Scientist: The target is primosomal replication protein N.

Target sequence: MRGGSDNKLILAGEIVSLDPVRYSPAGIPIAKAILRHESRQSGQIMQCELMIAAQGENAEMLEKFKPGARIRVAGPITRASQNNRNLLMWIEHLTEE

Starting binder: SKYEKFPYIATENEYEELKKKDPKLFKKMVKEAKEEYGKEWEEMAKYLFLFNIFKENFVKKGVKPEDISWEPEGENLKDDEIQMIIYVKKKQ

Predicted starting complex, target first:
Amino acid sequence: MRGGSDNKLILAGEIVSLDPVRYSPAGIPIAKAILRHESRQSGQIMQCELMIAAQGENAEMLEKFKPGARIRVAGPITRASQNNRNLLMWIEHLTEE
Amino acid sequence: SKYEKFPYIATENEYEELKKKDPKLFKKMVKEAKEEYGKEWEEMAKYLFLFNIFKENFVKKGVKPEDISWEPEGENLKDDEIQMIIYVKKKQ
């Protein structure tokens, strides 16, 4: 079994900001946002902000939210760009909480 | 407004892959850029090429080519991304 290729994250949080939707060369919508997570795990406060991105149907869904909305996202993570060590999740699954 | 805006994005990698898929269009756009833009032809050929590829998404739906235009997006450029604003005239 191939364990070395696993790359999935599940995160719930509040949308902090949404970038305007842009369209790829094929005409597919691309949406990006910042998701803020806060939870308490074994008595320790856990906080992070993660850039999340979606294309196609998930982008259409994401763009309808407003800052402050709570969502749950799942998908692989990667670098935001070649020049940026910050992380980004490409959303495979998105639900409103 | 008489126009709908489509903010556009392509990565440098997507641009290079598209050049491989349609080298004939790219060469045509280089020729047109050299004729129309002088010293800035190399940068403009990139935009013209990407614009003409994107335009087909609307031409296939019956939009007249003359009702589709573009402009560069100067203020929010990112190093590894190519951005422009595409305008499509609304039907009446």
């Amino acid at each position: 079994m191939r364990g070395g290729s696993d790359n999935k994250l599940i995160l719930a949080g509040e949308i902090v900001s949404l970038d305007p939707v842009r369209y790829s060369p094929a005409g597919i919508p691309i949406a990006k946002a910042i998701l803020r997570h806060e939870s308490r795990q074994s008595g320790q406060i856990m906080q992070c902000e993660l850039m999340i991105a979606a294309q196609g149907e998930n982008a259409e869904m994401l763009e309808k939210f407003k800052p402050g909305a709570r969502i749950r996202v799942a998908g692989p993570i990667t670098r935001a760009s070649q020049n940026n060590r910050n992380l980004l999740m490409w959303i495979e699954h998105l639900t409103e909480e | 407004s008489k126009y709908e805006k489509f903010p556009y994005i392509a990565t440098e990698n997507e641009y290079e892959e598209l050049k491989k898929k349609d080298p004939k269009l790219f060469k045509k756009m280089v020729k047109e850029a050299k004729e129309e833009y002088g010293k800035e032809w190399e940068e403009m050929a990139k935009y013209l090429f990407l614009f003409n590829i994107f335009k087909e998404n609307f031409v296939k739906k019956g939009v007249k080519p003359e009702d589709i235009s573009w402009e560069p997006e100067g203020e929010n450029l990112k190093d590894d991304e190519i951005q422009m604003i595409i305008y499509v005239k609304k039907k009446q």

All structures and effects on binding here are computed, not measured.

The first design changes the binder's Ala10 to Val and Asp80 to Gln. Ala10 rests against target Pro25, while Asp80 grazes target Ser81 and Gln82. What happens?

Colleague: It underperforms in silico and has no reliable pose, so the starting binder remains the working design. Valine may crowd the proline, but either change could be responsible.

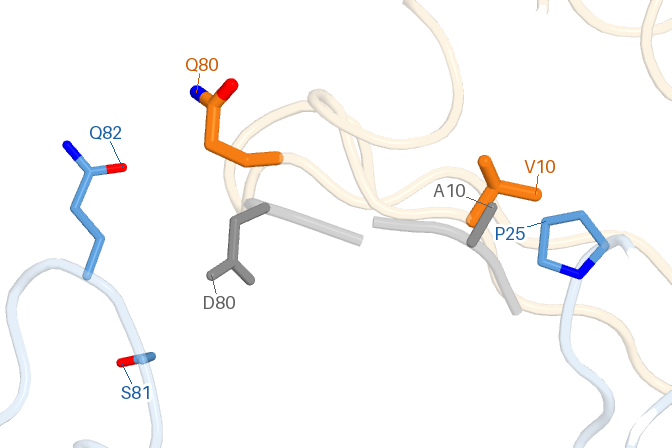
Ala10 to Val and Asp80 to Gln near target Pro25, Ser81 and Gln82, with old side chains gray, new ones orange and target residues blue. Here and below, any dashes link polar atoms that lie close in one sampled model; a bond that most other predictions lack is treated as absent in the text.

Scientist: What about Gln83 to Met? This third-strand glutamine packs against target Arg22 and hydrogen-bonds to it.

Colleague: Predicted binding is about the same, so Gln83 stays. Methionine keeps the packing without the hydrogen bond, suggesting that this bond is dispensable.

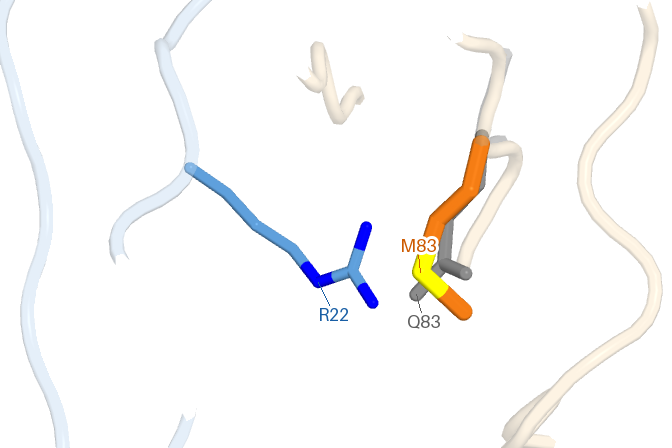
Gln83 to Met beside target Arg22.

Scientist: Take Pro7 to Asp with Phe54 to Ile. Pro7, in the first strand, touches target Arg22 and pairs backbones with target Tyr23. Phe54, in the third helix, covers target Tyr23, Ser24, Pro25 and Gly27.

Colleague: The calculation shows no real preference, and neither is kept. Aspartate preserves proline's contacts, while isoleucine reaches only target Pro25. Several polar contacts to target Arg22 also disappear, so losses may be masking a gain.

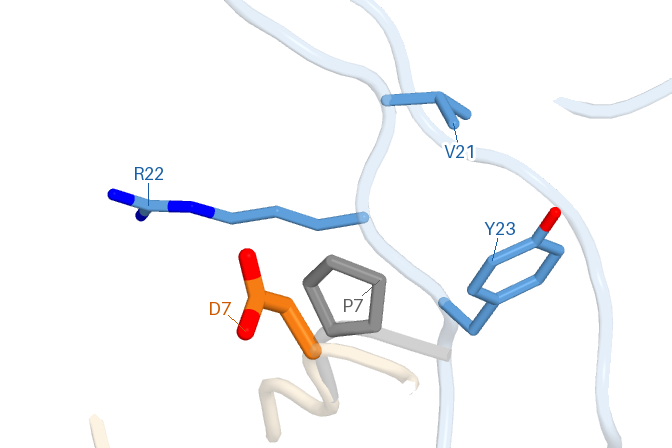
Pro7 to Asp near target Val21, Arg22 and Tyr23.

Scientist: And Pro7 to Tyr alone, at that same spot against target Arg22 and Tyr23?

Colleague: That is predicted to boost binding and becomes the working design. Tyrosine keeps the same partners, while the binder's Tyr8 shifts its contacts and its Glu14 meets target Pro25. An aromatic ring can lie along an arginine, and tyrosine suits a strand better than proline, either of which might help.

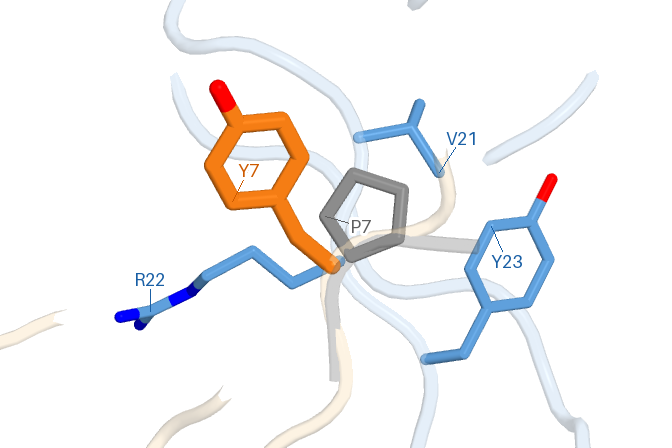
Pro7 to Tyr near target Val21, Arg22 and Tyr23.

Scientist: Phe54 now sits against just target Pro25. How does Phe54 to Tyr fare?

Colleague: It comes out roughly level in silico, and Phe54 stays. The ring still meets the proline, and the added hydroxyl seems to offer little.

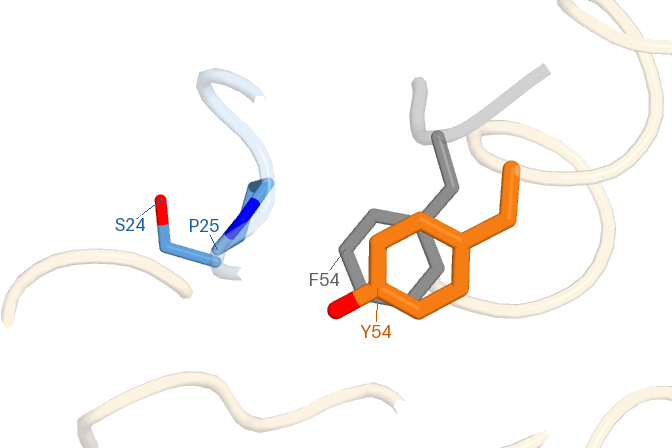
Phe54 to Tyr beside target Ser24 and Pro25.

Scientist: Gln83 only brushes target Arg22 in the working design. What does Gln83 to Gly do?

Colleague: The calculation disfavors it and finds no dependable pose. So slight a contact hardly explains that. Since methionine was tolerated, I suspect glycine's flexibility loosens the binder's strand.

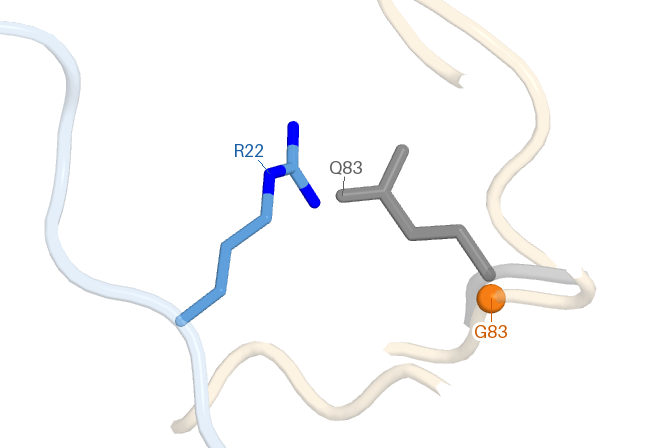
Gln83 to Gly beside target Arg22.

Scientist: Consider Ile9 to Ala with Phe54 to Gln. Ile9 lies against target Arg22 and hydrogen-bonds through its backbone to target Tyr23, while Phe54 touches target Pro25.

Colleague: This design underperforms badly in silico, leaving the pose uncertain. Both changes remove hydrophobic surface, and alanine also favors strands less than isoleucine does. Their effects can't be separated.

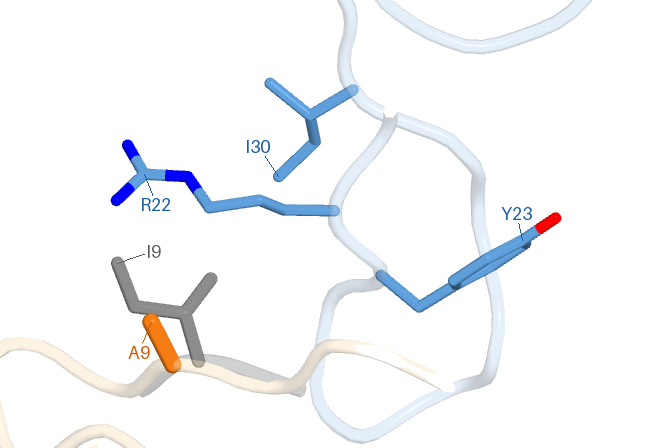
Ile9 to Ala, overlaid on the earlier design's pose, near target Arg22, Tyr23 and Ile30.

Scientist: How about Tyr7 to Ile and Ala10 to Asn? Tyr7 contacts target Arg22 and Tyr23, and Ala10 contacts target Pro25.

Colleague: They are predicted to diminish binding sharply, with no trustworthy pose. The ring at 7 is gone, and position 10 again grows larger. Crowding against the proline would fit the earlier valine result too.

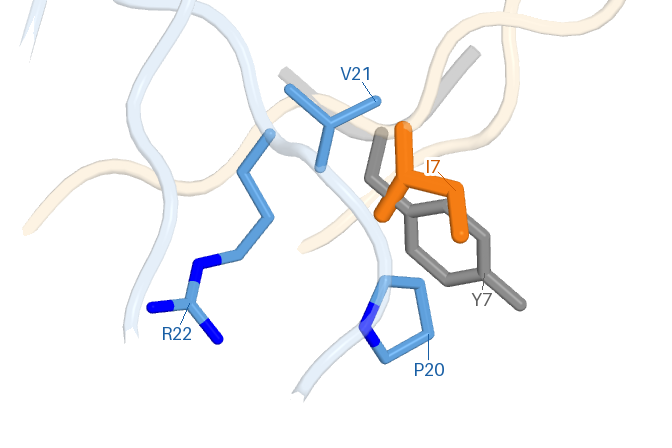
Tyr7 to Ile near target Pro20, Val21 and Arg22.

Scientist: Glu14, in the first helix, and Phe54 both touch target Pro25. What comes of Glu14 to Lys with Phe54 to Ile?

Colleague: The pair is disfavored by the calculation, and its placement is unclear. Isoleucine was tolerated in an earlier pairing, which casts some suspicion on the charge reversal at 14, though the surrounding sequence differed.

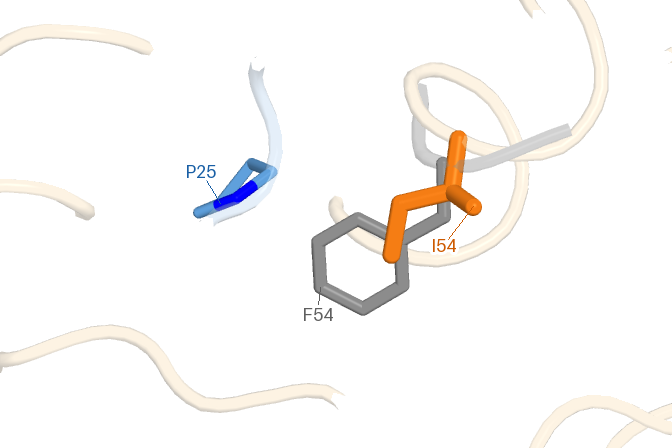
Phe54 to Ile beside target Pro25.

Scientist: Now Glu14 to Ser with Lys78 to His. Glu14 touches target Pro25. Lys78, in a loop, packs against target Ser81 and hydrogen-bonds to the backbone of target Ala80, with the like charge of target Lys32 nearby.

Colleague: It underperforms in silico. Histidine keeps the hydrogen bond and packs against target Met51 and Ala80, but serine makes no lasting contact. Losing the proline contact, along with some first-strand packing, may outweigh any relief of repulsion.

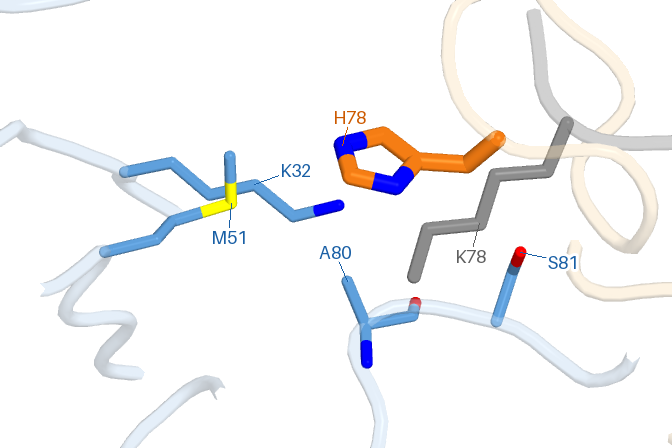
Lys78 to His near target Lys32, Met51, Ala80 and Ser81.

Scientist: What of Phe6 to Asn and Ile53 to Glu? Phe6 leans on target Tyr23, and Ile53 skims target Pro25.

Colleague: Predicted binding is greatly diminished, and no convincing pose emerges. Two hydrophobic residues become polar at once, which could cost the aromatic contact or disturb the binder's own packing.

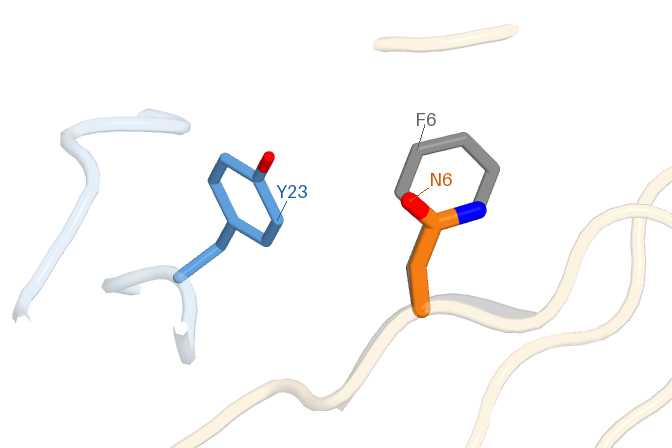
Phe6 to Asn beside target Tyr23.

Scientist: And Glu14 to Tyr by itself, where the glutamate meets target Pro25?

Colleague: The calculation strongly disfavors it and cannot place the binder with confidence. Rings often pack well on proline, but this one may not fit. Designs with lysine and serine also lost ground, so glutamate's charge or shape may matter beyond size alone.

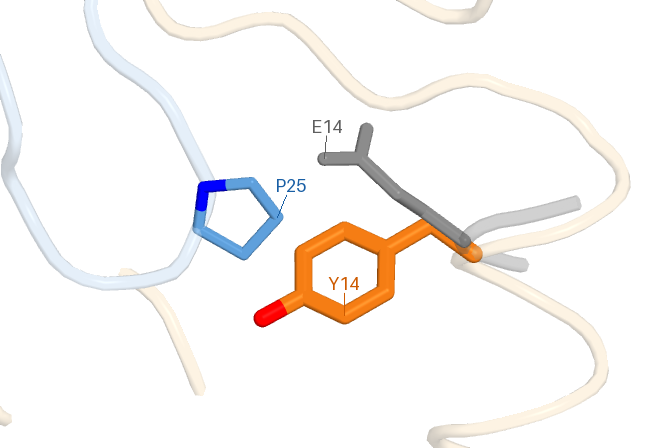
Glu14 to Tyr beside target Pro25.

Scientist: Suppose we change Ala10 to Ile and Gln83 to Leu. Ala10 sits against target Pro25, and Gln83 just reaches target Arg22.

Colleague: That underperforms by a wide margin in silico, without a reliable pose. Every enlargement of Ala10 has accompanied a loss, suggesting a tight space, although each came with a second change.

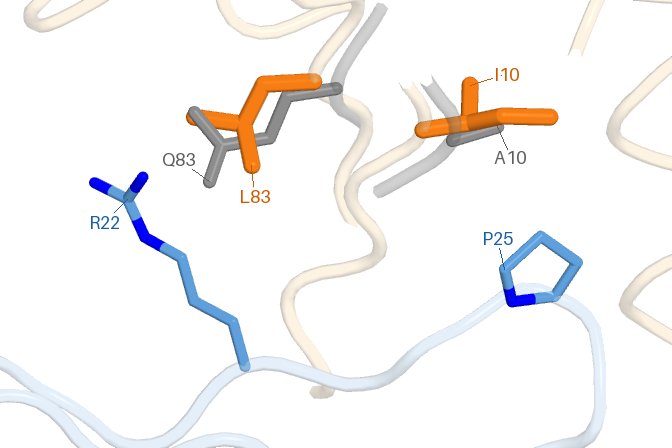
Ala10 to Ile and Gln83 to Leu near target Arg22 and Pro25.

Scientist: What about Tyr8 to Met with Asp80 to Leu? Tyr8 packs against target Tyr23, Ser24 and Gly27, while Asp80 has no consistent partner.

Colleague: This outperforms the working design in silico and replaces it. Met8 settles against target Pro25 and Leu80 against target Gln82, and the binder's Glu73 forms a salt bridge with target Arg22. A flexible side chain at 8 and new nonpolar packing at 80 could each contribute.

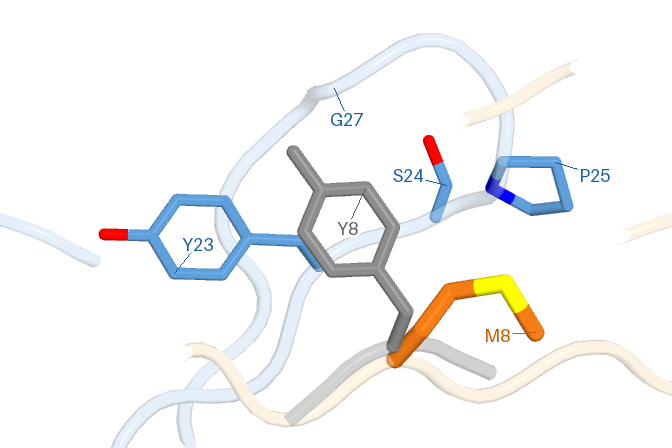
Tyr8 to Met near target Tyr23, Ser24, Pro25 and Gly27.

Scientist: Take Phe54 to Lys with Glu73 to Val. Phe54 now touches target Tyr23 and Pro25, and Glu73, in the second strand, makes that bridge to target Arg22.

Colleague: They are heavily disfavored by the calculation, and the pose is unresolved. Valine cannot make a salt bridge, and lysine brings charge to a largely nonpolar contact. Either could account for the drop.

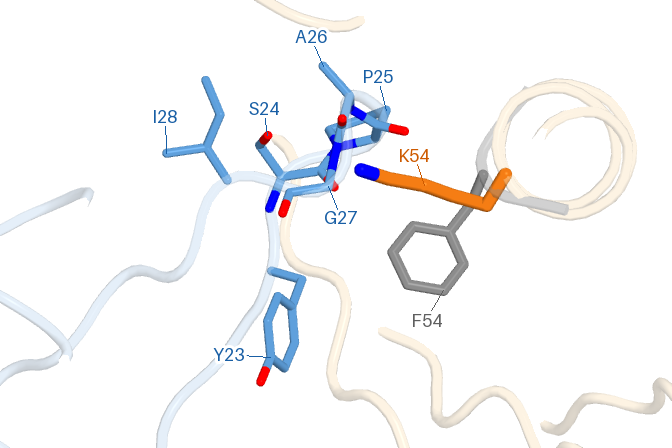
Phe54 to Lys, overlaid on the earlier design's pose, near target Tyr23, Ser24, Pro25 and Gly27.

Scientist: How do Tyr7 to Arg and Gln83 to Trp fare? Tyr7 packs on target Arg22 and pairs with the backbone of target Tyr23. Gln83 currently hydrogen-bonds to target Arg22.

Colleague: Together they are predicted to boost binding, giving a new working design. Arg7 keeps those contacts and adds target Pro20, despite the like charge of target Arg22. Trp83 packs against that arginine, and the binder's Leu77 and Lys78 gain backbone hydrogen bonds to target Asn83 and Ser81. Tryptophan's broad ring plausibly suits the arginine, but its share isn't isolated.

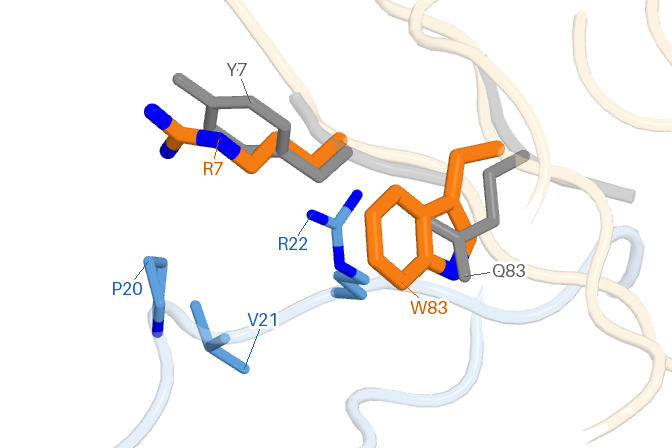
Tyr7 to Arg and Gln83 to Trp near target Pro20, Val21 and Arg22.

Scientist: And Phe54 to Asp with Glu73 to Tyr? Phe54 still contacts target Tyr23 and Pro25, and Glu73 still bridges to target Arg22.

Colleague: The design falls far behind in silico, with no credible pose. As with the lysine and valine pair, a charge replaces the hydrophobic ring while the salt bridge is removed, so the likely causes remain entangled.

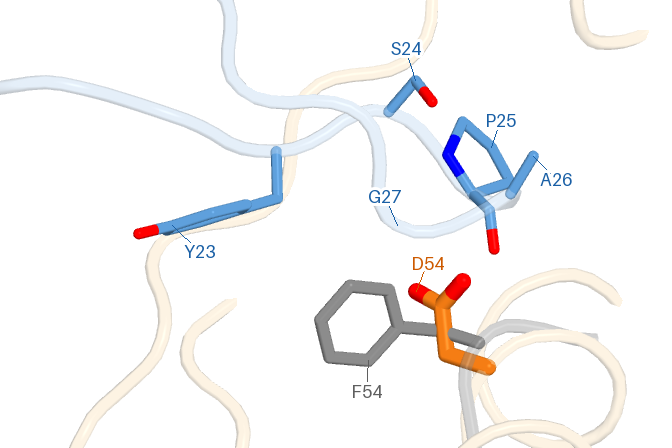
Phe54 to Asp, overlaid on the earlier design's pose, near target Tyr23, Ser24, Pro25 and Gly27.

Scientist: What about Arg7 to Tyr with Ile9 to Val? Both existing residues pack on target Arg22 and pair backbones with target Tyr23, and Arg7 also touches target Pro20.

Colleague: The calculation favors this, and it becomes the working design. Both positions keep their contacts, and the binder's Met8 gains a backbone hydrogen bond to target Arg22. Tyrosine presumably relieves the repulsion between arginines, while valine retains the branched shape that suits a strand. Either may supply the gain.

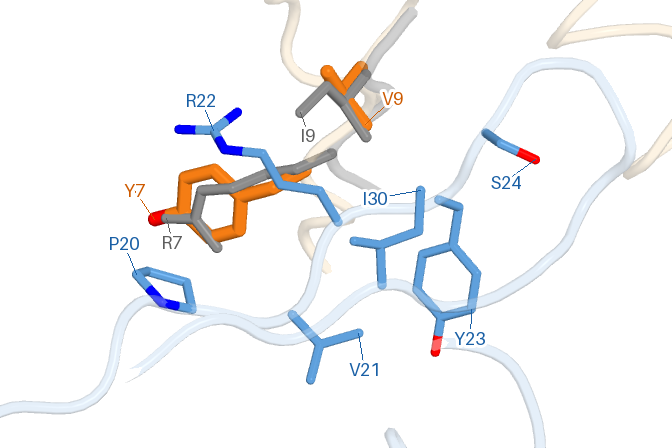
Arg7 to Tyr and Ile9 to Val near target Pro20, Arg22, Tyr23 and Ile30.

Scientist: Which design is best overall?

Colleague: That one, which far outperforms the start in silico and has a confidently modelled interface. It carries Pro7 to Tyr, Tyr8 to Met, Ile9 to Val, Asp80 to Leu and Gln83 to Trp.

Final binder: SKYEKFYMVATENEYEELKKKDPKLFKKMVKEAKEEYGKEWEEMAKYLFLFNIFKENFVKKGVKPEDISWEPEGENLKDLEIWMIIYVKKKQ

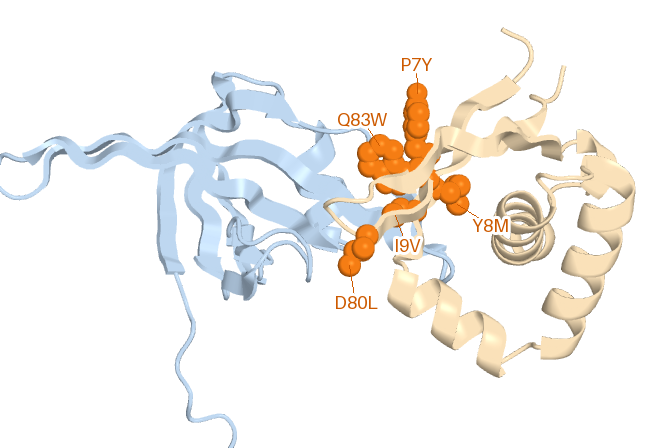
The final complex, with the target pale blue, the binder pale orange and side chains that differ from the start as orange spheres.

Scientist: So what does this target want from a binder?

Colleague: The predictions favor a strand at binder positions 7 to 9 that pairs with the backbone of target Tyr23, with tyrosine at 7, methionine at 8 and a branched hydrophobic residue at 9. They favor surrounding target Arg22 with the rings of Tyr7 and Trp83 and the negative charge of Glu73.

Around target Pro25, they favor a small residue at binder position 10, glutamate at 14 and a hydrophobic side chain at 54, with Leu18 packing alongside and Asn57 hydrogen-bonding to the proline's backbone. The binder's residues 77 to 80, including the new leucine, engage the target loop from Ser81 to Asn84, while its Glu81 bridges to target Lys32.

The clearest changes to avoid, by the calculation, are tyrosine at binder position 14 and glycine at 83. Enlarging Ala10, shrinking position 9 to alanine, replacing Glu73, or putting strongly polar or charged residues at 6, 53 or 54 also looks unfavorable, though that evidence comes only from paired changes.